The fatty acid metabolism regulator protein of Paracoccus albicereus posed a problem of mixed chemistry. Its site laid aromatic and aliphatic side chains across helices and a loop, with arginines and acidic residues close by. A binder had to cover the nonpolar surface while leaving each charge either a partner or access to water. All structures and outcomes here were computed rather than measured, so every binding effect is a prediction.

Target sequence: MGYDAASVNDIAREAGVSKGTIYVYFSSKEDLFEELMDEVRESLFRELEAELERPGTLKDRLLRYATVLATRLCSDRVIRAHRVIIGVTERMPEIGARFYDRGATRGTRLLVGFLEPEVAAGRLTIPDIPLAASQFFELCMVGLFRPRLLGHMPAPPTEAEVARIVSAGVDMFLCRYSAPVGR

Starting minibinder, 73 residues: GQEEIKKYIIEVLDLLKLFISEKNYEKIKKLGEKLINSDEPITKKKFDKLMKAVRQEFRKSQDEEDFLNKQKQ

This is the structural model for those sequences.
Amino acid sequence: MGYDAASVNDIAREAGVSKGTIYVYFSSKEDLFEELMDEVRESLFRELEAELERPGTLKDRLLRYATVLATRLCSDRVIRAHRVIIGVTERMPEIGARFYDRGATRGTRLLVGFLEPEVAAGRLTIPDIPLAASQFFELCMVGLFRPRLLGHMPAPPTEAEVARIVSAGVDMFLCRYSAPVGR
Amino acid sequence: GQEEIKKYIIEVLDLLKLFISEKNYEKIKKLGEKLINSDEPITKKKFDKLMKAVRQEFRKSQDEEDFLNKQKQ
Repeated sequence: MGYDAASVNDIAREAGVSKGTIYVYFSSKEDLFEELMDEVRESLFRELEAELERPGTLKDRLLRYATVLATRLCSDRVIRAHRVIIGVTERMPEIGARFYDRGATRGTRLLVGFLEPEVAAGRLTIPDIPLAASQFFELCMVGLFRPRLLGHMPAPPTEAEVARIVSAGVDMFLCRYSAPVGR
Repeated sequence: GQEEIKKYIIEVLDLLKLFISEKNYEKIKKLGEKLINSDEPITKKKFDKLMKAVRQEFRKSQDEEDFLNKQKQ
């Protein structure tokens, strides 16, 4: 039931078929797409949560989180899904917004939940935690996600390419937000 | 009606082609085409069986990708 010219409700009215009859057989293809992507997203978020929960230094945990994130978001399946959504977003902006909310917004919130205790403990000094989480995401994807998305990088990045970008992003983040020594 | 169900199946196959392996896609494609090309009406039971297979093959493709990713750790 998106902005498509032929919504389930519109089809039912034109054909003289009740809305209830249509829903017995199928959801929209957009609903199926979101259902399938929910499974992909749940798998991703389960892995991200696990890497943040595994023991290690603050830096180690951020490195593991970012490595999983960059690797999975640059996979063929996830990139193809983003291209599909981008291709319909101007015509169907509600679909694009929902896709973003279920992915990037959720990922930012997961990272906020990880960062808040570190700030409370004094290990990080972050005036705007949601903004910092968004900055972290962008830093760890620079030179990877956008080139993948636009076909400049036709295959997923190697482990070495991911490691280089993620390490630099984590270092930059901690340079900005680690509490001063002895404070 | 039947034409709307056939159109939906075609759209599902096009979508699925983007996300699962060629081998698993061909399996679902054959099942979908059997329903579309049959002279018999597509019943709810046959439709639901196809959609269950779609979800199962998608999950298989996801599980295979997750396994390979864990081996890289």

The binder engaged the site mainly through its first and third helices. Binder Y8 and F47 lay against the target loop around F26, while binder V12, L15, F19, M51 and F58 covered a strip formed by target L32, F33, L36 and V40. Binder R55 and R59 made salt bridges with target E35 and E39. This sequence was the initial baseline, meaning the best design so far, on which new mutations were made.

The first design carried F19L in helix 1, where the phenylalanine had touched target F33, R80 and A81 and made a backbone hydrogen bond to target R77. In this binder, F19L boosted predicted binding, and it entered the baseline. Leucine retained target F33 and A81, and the pose shifted, bringing binder L18 onto target V84 and binder F58 onto target R77, although several hydrogen bonds were lost. The smaller side chain may have let the helices settle more favorably.

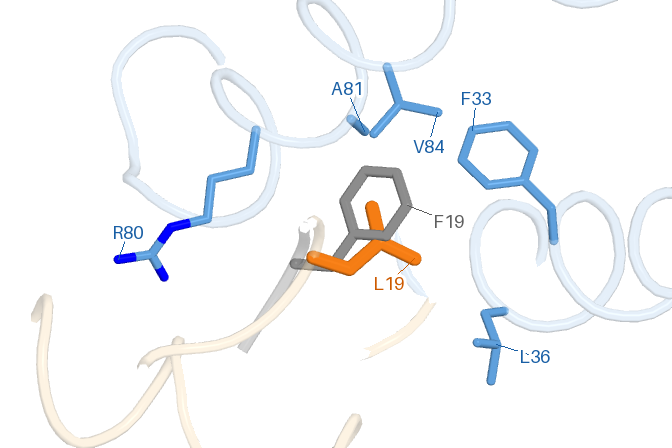
F19L near target F33, R80 and A81, with the old binder laid onto the new pose, the old side chain gray, the new one orange and target residues blue. Here and below, any dashes link polar atoms that lie close in one sampled model; some don't hold up in repeat predictions, and the text doesn't count them.

L18M+K44E+M51Q altered two residues that rested on target V84 and L32, respectively L18 and M51, and a lysine that grazed target V24. Incorporating the set reduced predicted affinity, and it was dropped. Binder M18 still met target V84 and E44 brushed target T21, but Q51 found no stable partner. Lost nonpolar cover over target L32 was a plausible cause, though no mutation was isolated.

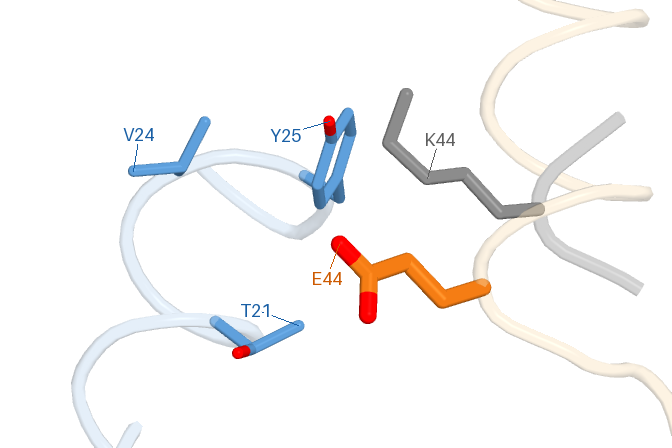
K44E beside target T21, V24 and Y25.

F47L replaced a helix 3 ring that lay against target F26. It likely left complex formation unaffected, and the baseline kept phenylalanine. The leucine met target Y25 instead, and binder L15 gained contact with target K29, suggesting that aliphatic packing could stand in for the aromatic pair.

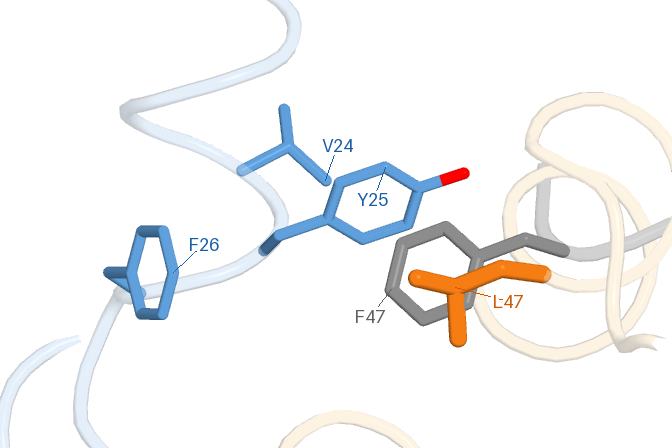
F47L beside target V24, Y25 and F26.

In E4Q+L18A+K60Y, the original glutamate had skimmed target F26, the leucine had covered target V84, and the lysine had lacked a lasting contact. No effect on affinity was expected from the resulting model, and the baseline stood. Binder Q4 and Y60 were unengaged, and A18 only grazed target R80 and V84. The pose shifted, however, and new backbone hydrogen bonds from binder L19 and I20 to target R77 and R80 may have offset the lost packing.

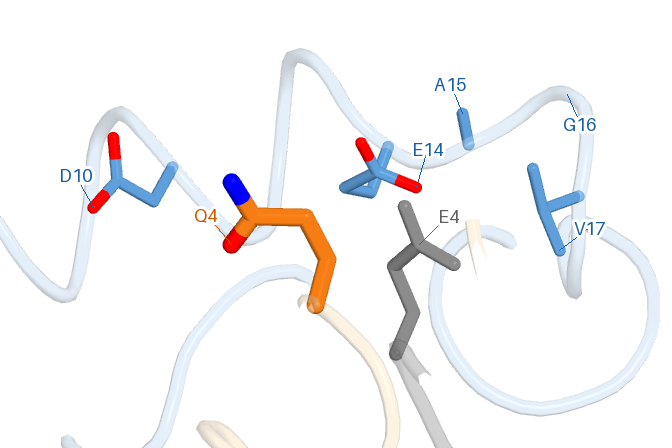
E4Q near target D10, E14 and A15.

F58Y added a hydroxyl to the helix 3 ring seated among target L36, M37, V40 and R77. What followed from this change was impaired binding in the prediction, so phenylalanine stayed. Tyrosine kept the same neighbors but lost the backbone hydrogen bond to target R77. A hydroxyl is costly to strip of water, and this largely nonpolar setting probably offered little in return.

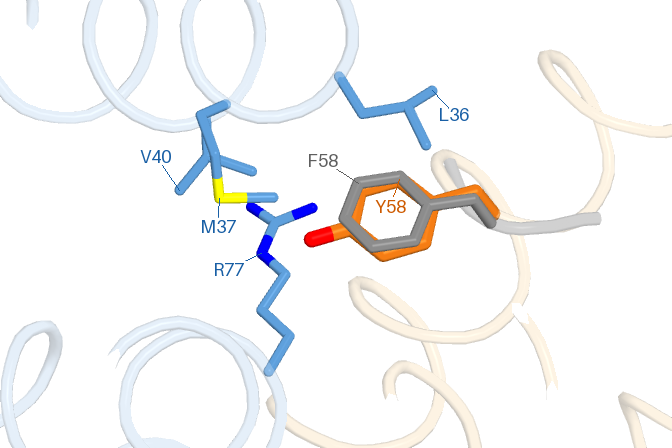
F58Y among target L36, M37, V40 and R77.

L18Q put an amide in place of the helix 1 leucine that touched target V84. Relative to the baseline, predicted binding improved, and L18Q was carried forward with F19L. Glutamine still lay against target V84, so the contacts did not explain the gain. Its methylene groups may have preserved the packing while its polar tip suited a partly exposed position.

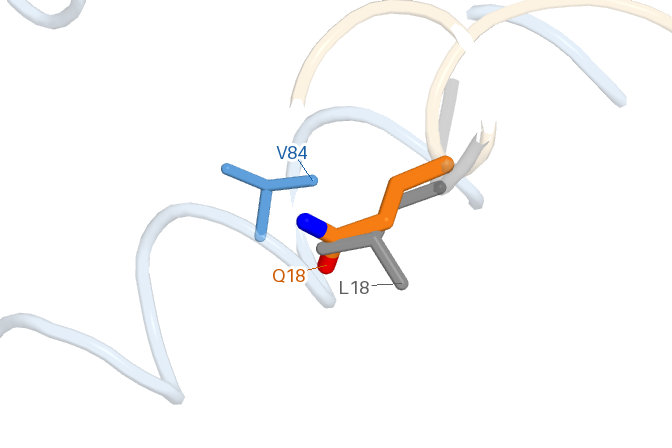
L18Q beside target V84.

T43L changed a binder loop residue that had no persistent contact with the target. In this binder, the mutation sharply reduced predicted binding and was discarded. The variant could not be placed reliably on the target, leaving no contacts to interpret. Threonine often caps the start of a helix, so one possibility was that leucine unsettled the entry into helix 3.

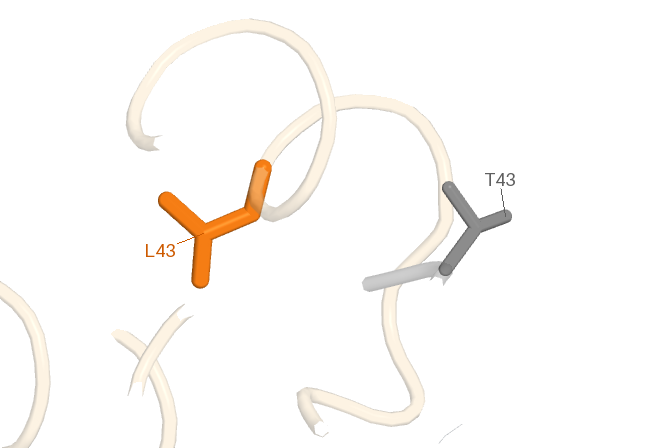
T43L laid onto the earlier pose, with no target residue close enough to be drawn.

D66I removed a helix 3 carboxylate in marginal contact with target S43 and R72. Incorporating it did not appreciably alter computed affinity, and it was not retained. Isoleucine only brushed target S43. Binder L19 gained a backbone hydrogen bond to target R77 as binder Q62 lost its packing there, perhaps an even exchange.

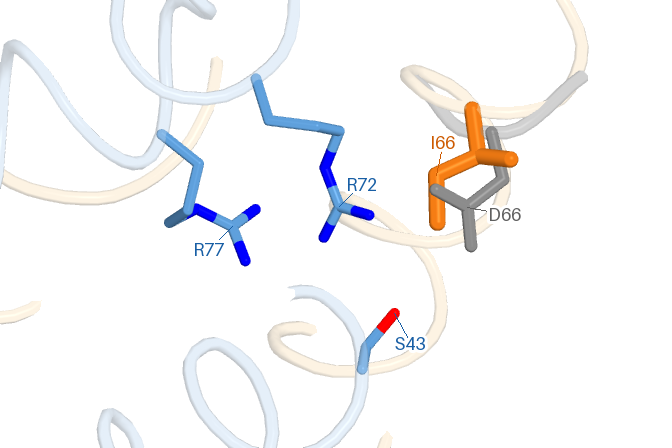
D66I near target S43, R72 and R77.

Farther along helix 3, N69Y enlarged a residue that just reached target T71 and R72. Complex formation was likely unaffected, and asparagine remained. The ring settled on target T71, but binder E65 came near the like charge of target D76, and binder R59 lost packing against target E39. These changes may have cancelled out.

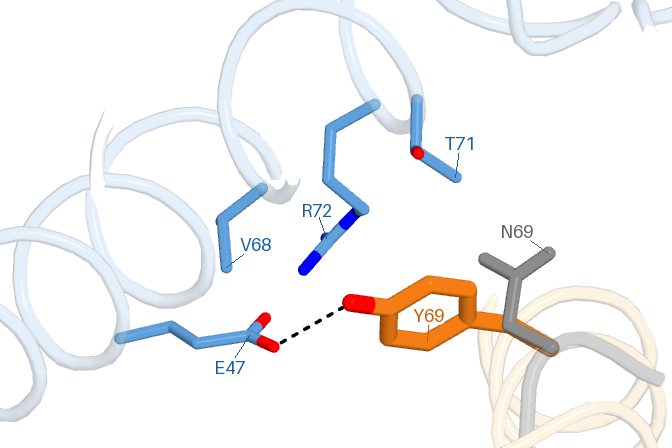
N69Y near target V68, T71 and R72.

I20A trimmed the loop residue just after helix 1, which lightly touched target R80. The predicted effect on affinity was detrimental, and the baseline was kept. Alanine made a similarly faint contact, so the interface offered no clear explanation. A larger side chain may have supported the binder's own loop.

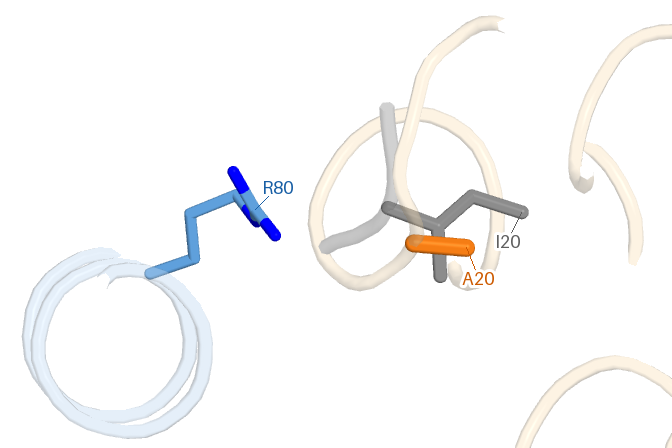
I20A beside target R80.

L16M+I20L+K46Q changed a helix 1 leucine that grazed target L36, the loop isoleucine near target R80, and an unengaged helix 3 lysine. What followed for modeled binding was enhancement, and all three joined the baseline. Binder M16 now packed against target L36, the backbone of binder L20 hydrogen-bonded to target R80, and binder Q46 stayed free of the target. Methionine's flexible reach and a better placed loop were both plausible contributors, but their effects could not be separated.

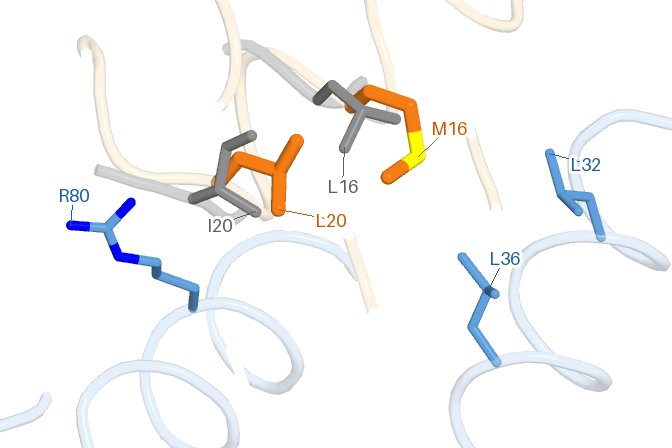
L16M+I20L near target L32, L36 and R80.

Q18N+F47L+E65K altered the binder's partners for target V84 and F26, along with a glutamate hydrogen-bonded to target S75 and the backbone of target D76. Relative to the baseline, predicted binding persisted about unchanged, and the set was not adopted. In a shifted pose, binder N18 skimmed target R80 and V84, L47 met target Y23, and K65 had no steady partner. The glutamate's bonds apparently brought little net benefit, as is common where water competes for them.

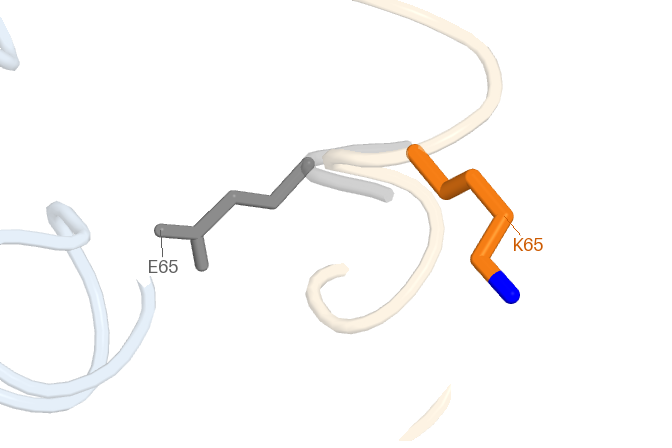
E65K with the old binder laid onto the new pose and no target residue close enough to be drawn.

Y8L+S61Y+Q62D involved both ends of the interface. Binder Y8 had lain across target F26, S27 and S28, hydrogen-bonding to the S27 backbone, while binder S61 and Q62 had hydrogen-bonded to target R77. In this binder, the combination reduced predicted binding and was set aside. The pose shifted, and binder L8 lost target S27. Binder Y61 packed against target D76 and R77 and bonded to target R80, while D62 formed a salt bridge with target R77. Losing the tyrosine's hold on the loop may have outweighed these additions, though any of the mutations could have contributed.

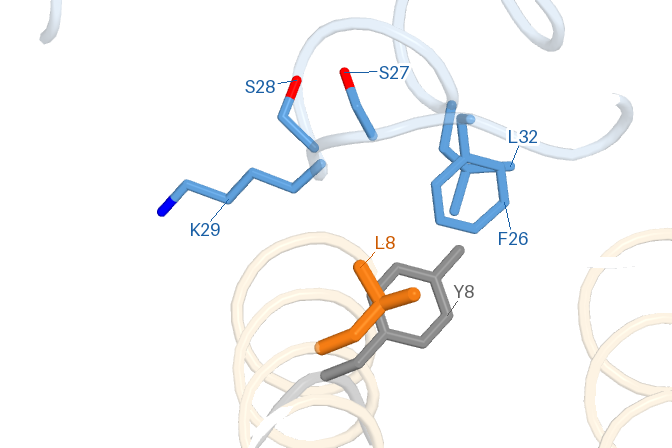
Y8L beside target F26, S27 and S28.

E11P replaced a helix 1 glutamate that rested against target K29. Incorporating it greatly reduced predicted affinity, and glutamate was kept. Proline still touched target K29; elsewhere, binder Y8 gained target Y25 and binder S61 lost its backbone bond to target R77. Such modest changes hardly accounted for the loss. More probably proline, which lacks an amide hydrogen, disrupted the helix.

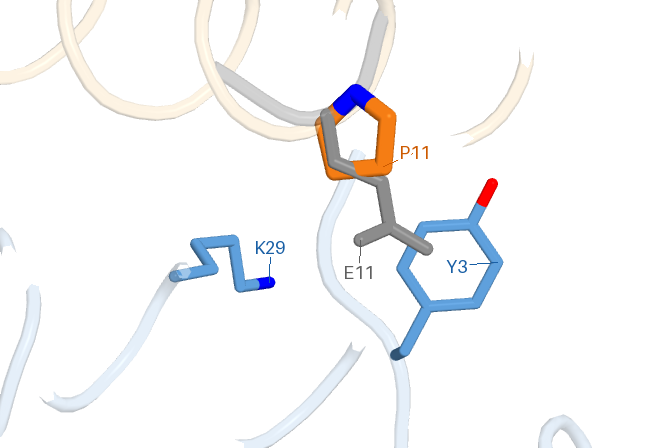
E11P near target Y3 and K29, with the old binder laid onto the new pose.

K72R exchanged one cation for another at the end of helix 3, where lysine had brushed target P156. It likely made no difference to complex formation and was not carried forward. Arginine held no stable contact, consistent with a peripheral position, although binder L19 gained packing against target V84.

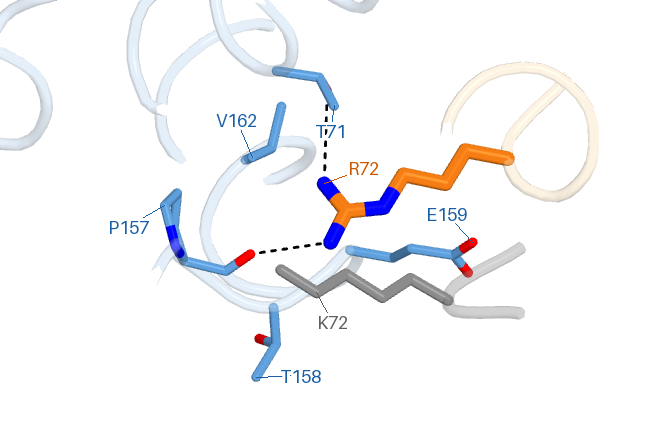
K72R near target T71, P157 and E159, with the old binder laid onto the new pose.

In Q62E+E65R+Q73Y, binder Q62 had bonded to target R77, E65 to target S75 and D76, and the terminal Q73 had rested on target E159. The expected effect on affinity was negligible, and the baseline stood. Binder E62 formed a salt bridge with target R77, R65 grazed target P156, and Y73 was unengaged. The pose shifted and binder S61 lost its hydrogen bonds to target R77, so the new ion pair may merely have replaced other polar interactions.

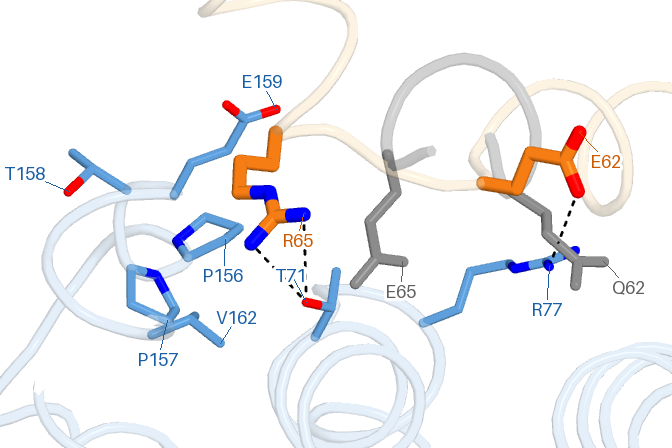
Q62E+E65R near target R77, P156 and E159, with the old binder laid onto the new pose.

The best design overall carried L16M+L18Q+F19L+I20L+K46Q. It was predicted to bind far better than the starting sequence, and its interface was modeled with confidence.

Final sequence: GQEEIKKYIIEVLDLMKQLLSEKNYEKIKKLGEKLINSDEPITKKQFDKLMKAVRQEFRKSQDEEDFLNKQKQ

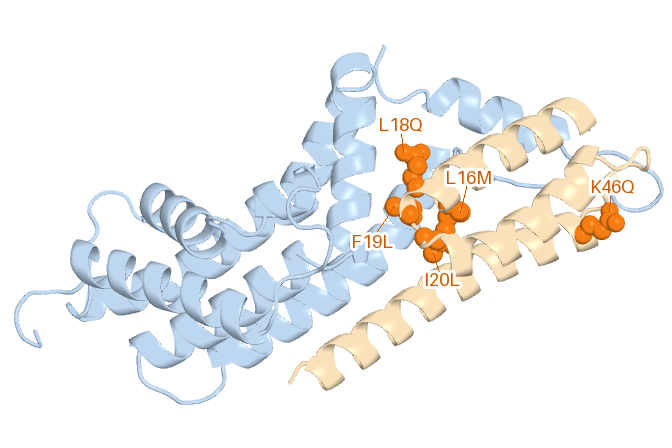
The whole final complex, with the target pale blue, the binder pale orange and the side chains that differ from the start as orange spheres.

The predictions favored a binder that covered target L32, F33, L36, M37 and V40 with well-fitted nonpolar side chains, supplied here by binder V12, L15, M16, L19, M51 and F58. Fit appeared to matter more than bulk: leucine was preferred to phenylalanine at binder position 19, and phenylalanine to tyrosine at 58. Beside target V84, glutamine served better than leucine at position 18, while position 20 favored a large aliphatic residue over alanine. Binder M16, L20 and Q46 were supported only as a group.

At the target loop around F26, the favored design kept binder Y8 for both packing and hydrogen bonding, and position 47 accepted phenylalanine or leucine. Binder R55 and R59 paired with target E35 and E39, and binder S61 and Q62 offered polar partners to target R77. New charges or larger side chains toward the binder's C terminus brought no predicted gain. The models argued most strongly against proline at position 11 and leucine in place of binder T43, suggesting that the residues that maintained the binder's shape needed as much care as those that met the target.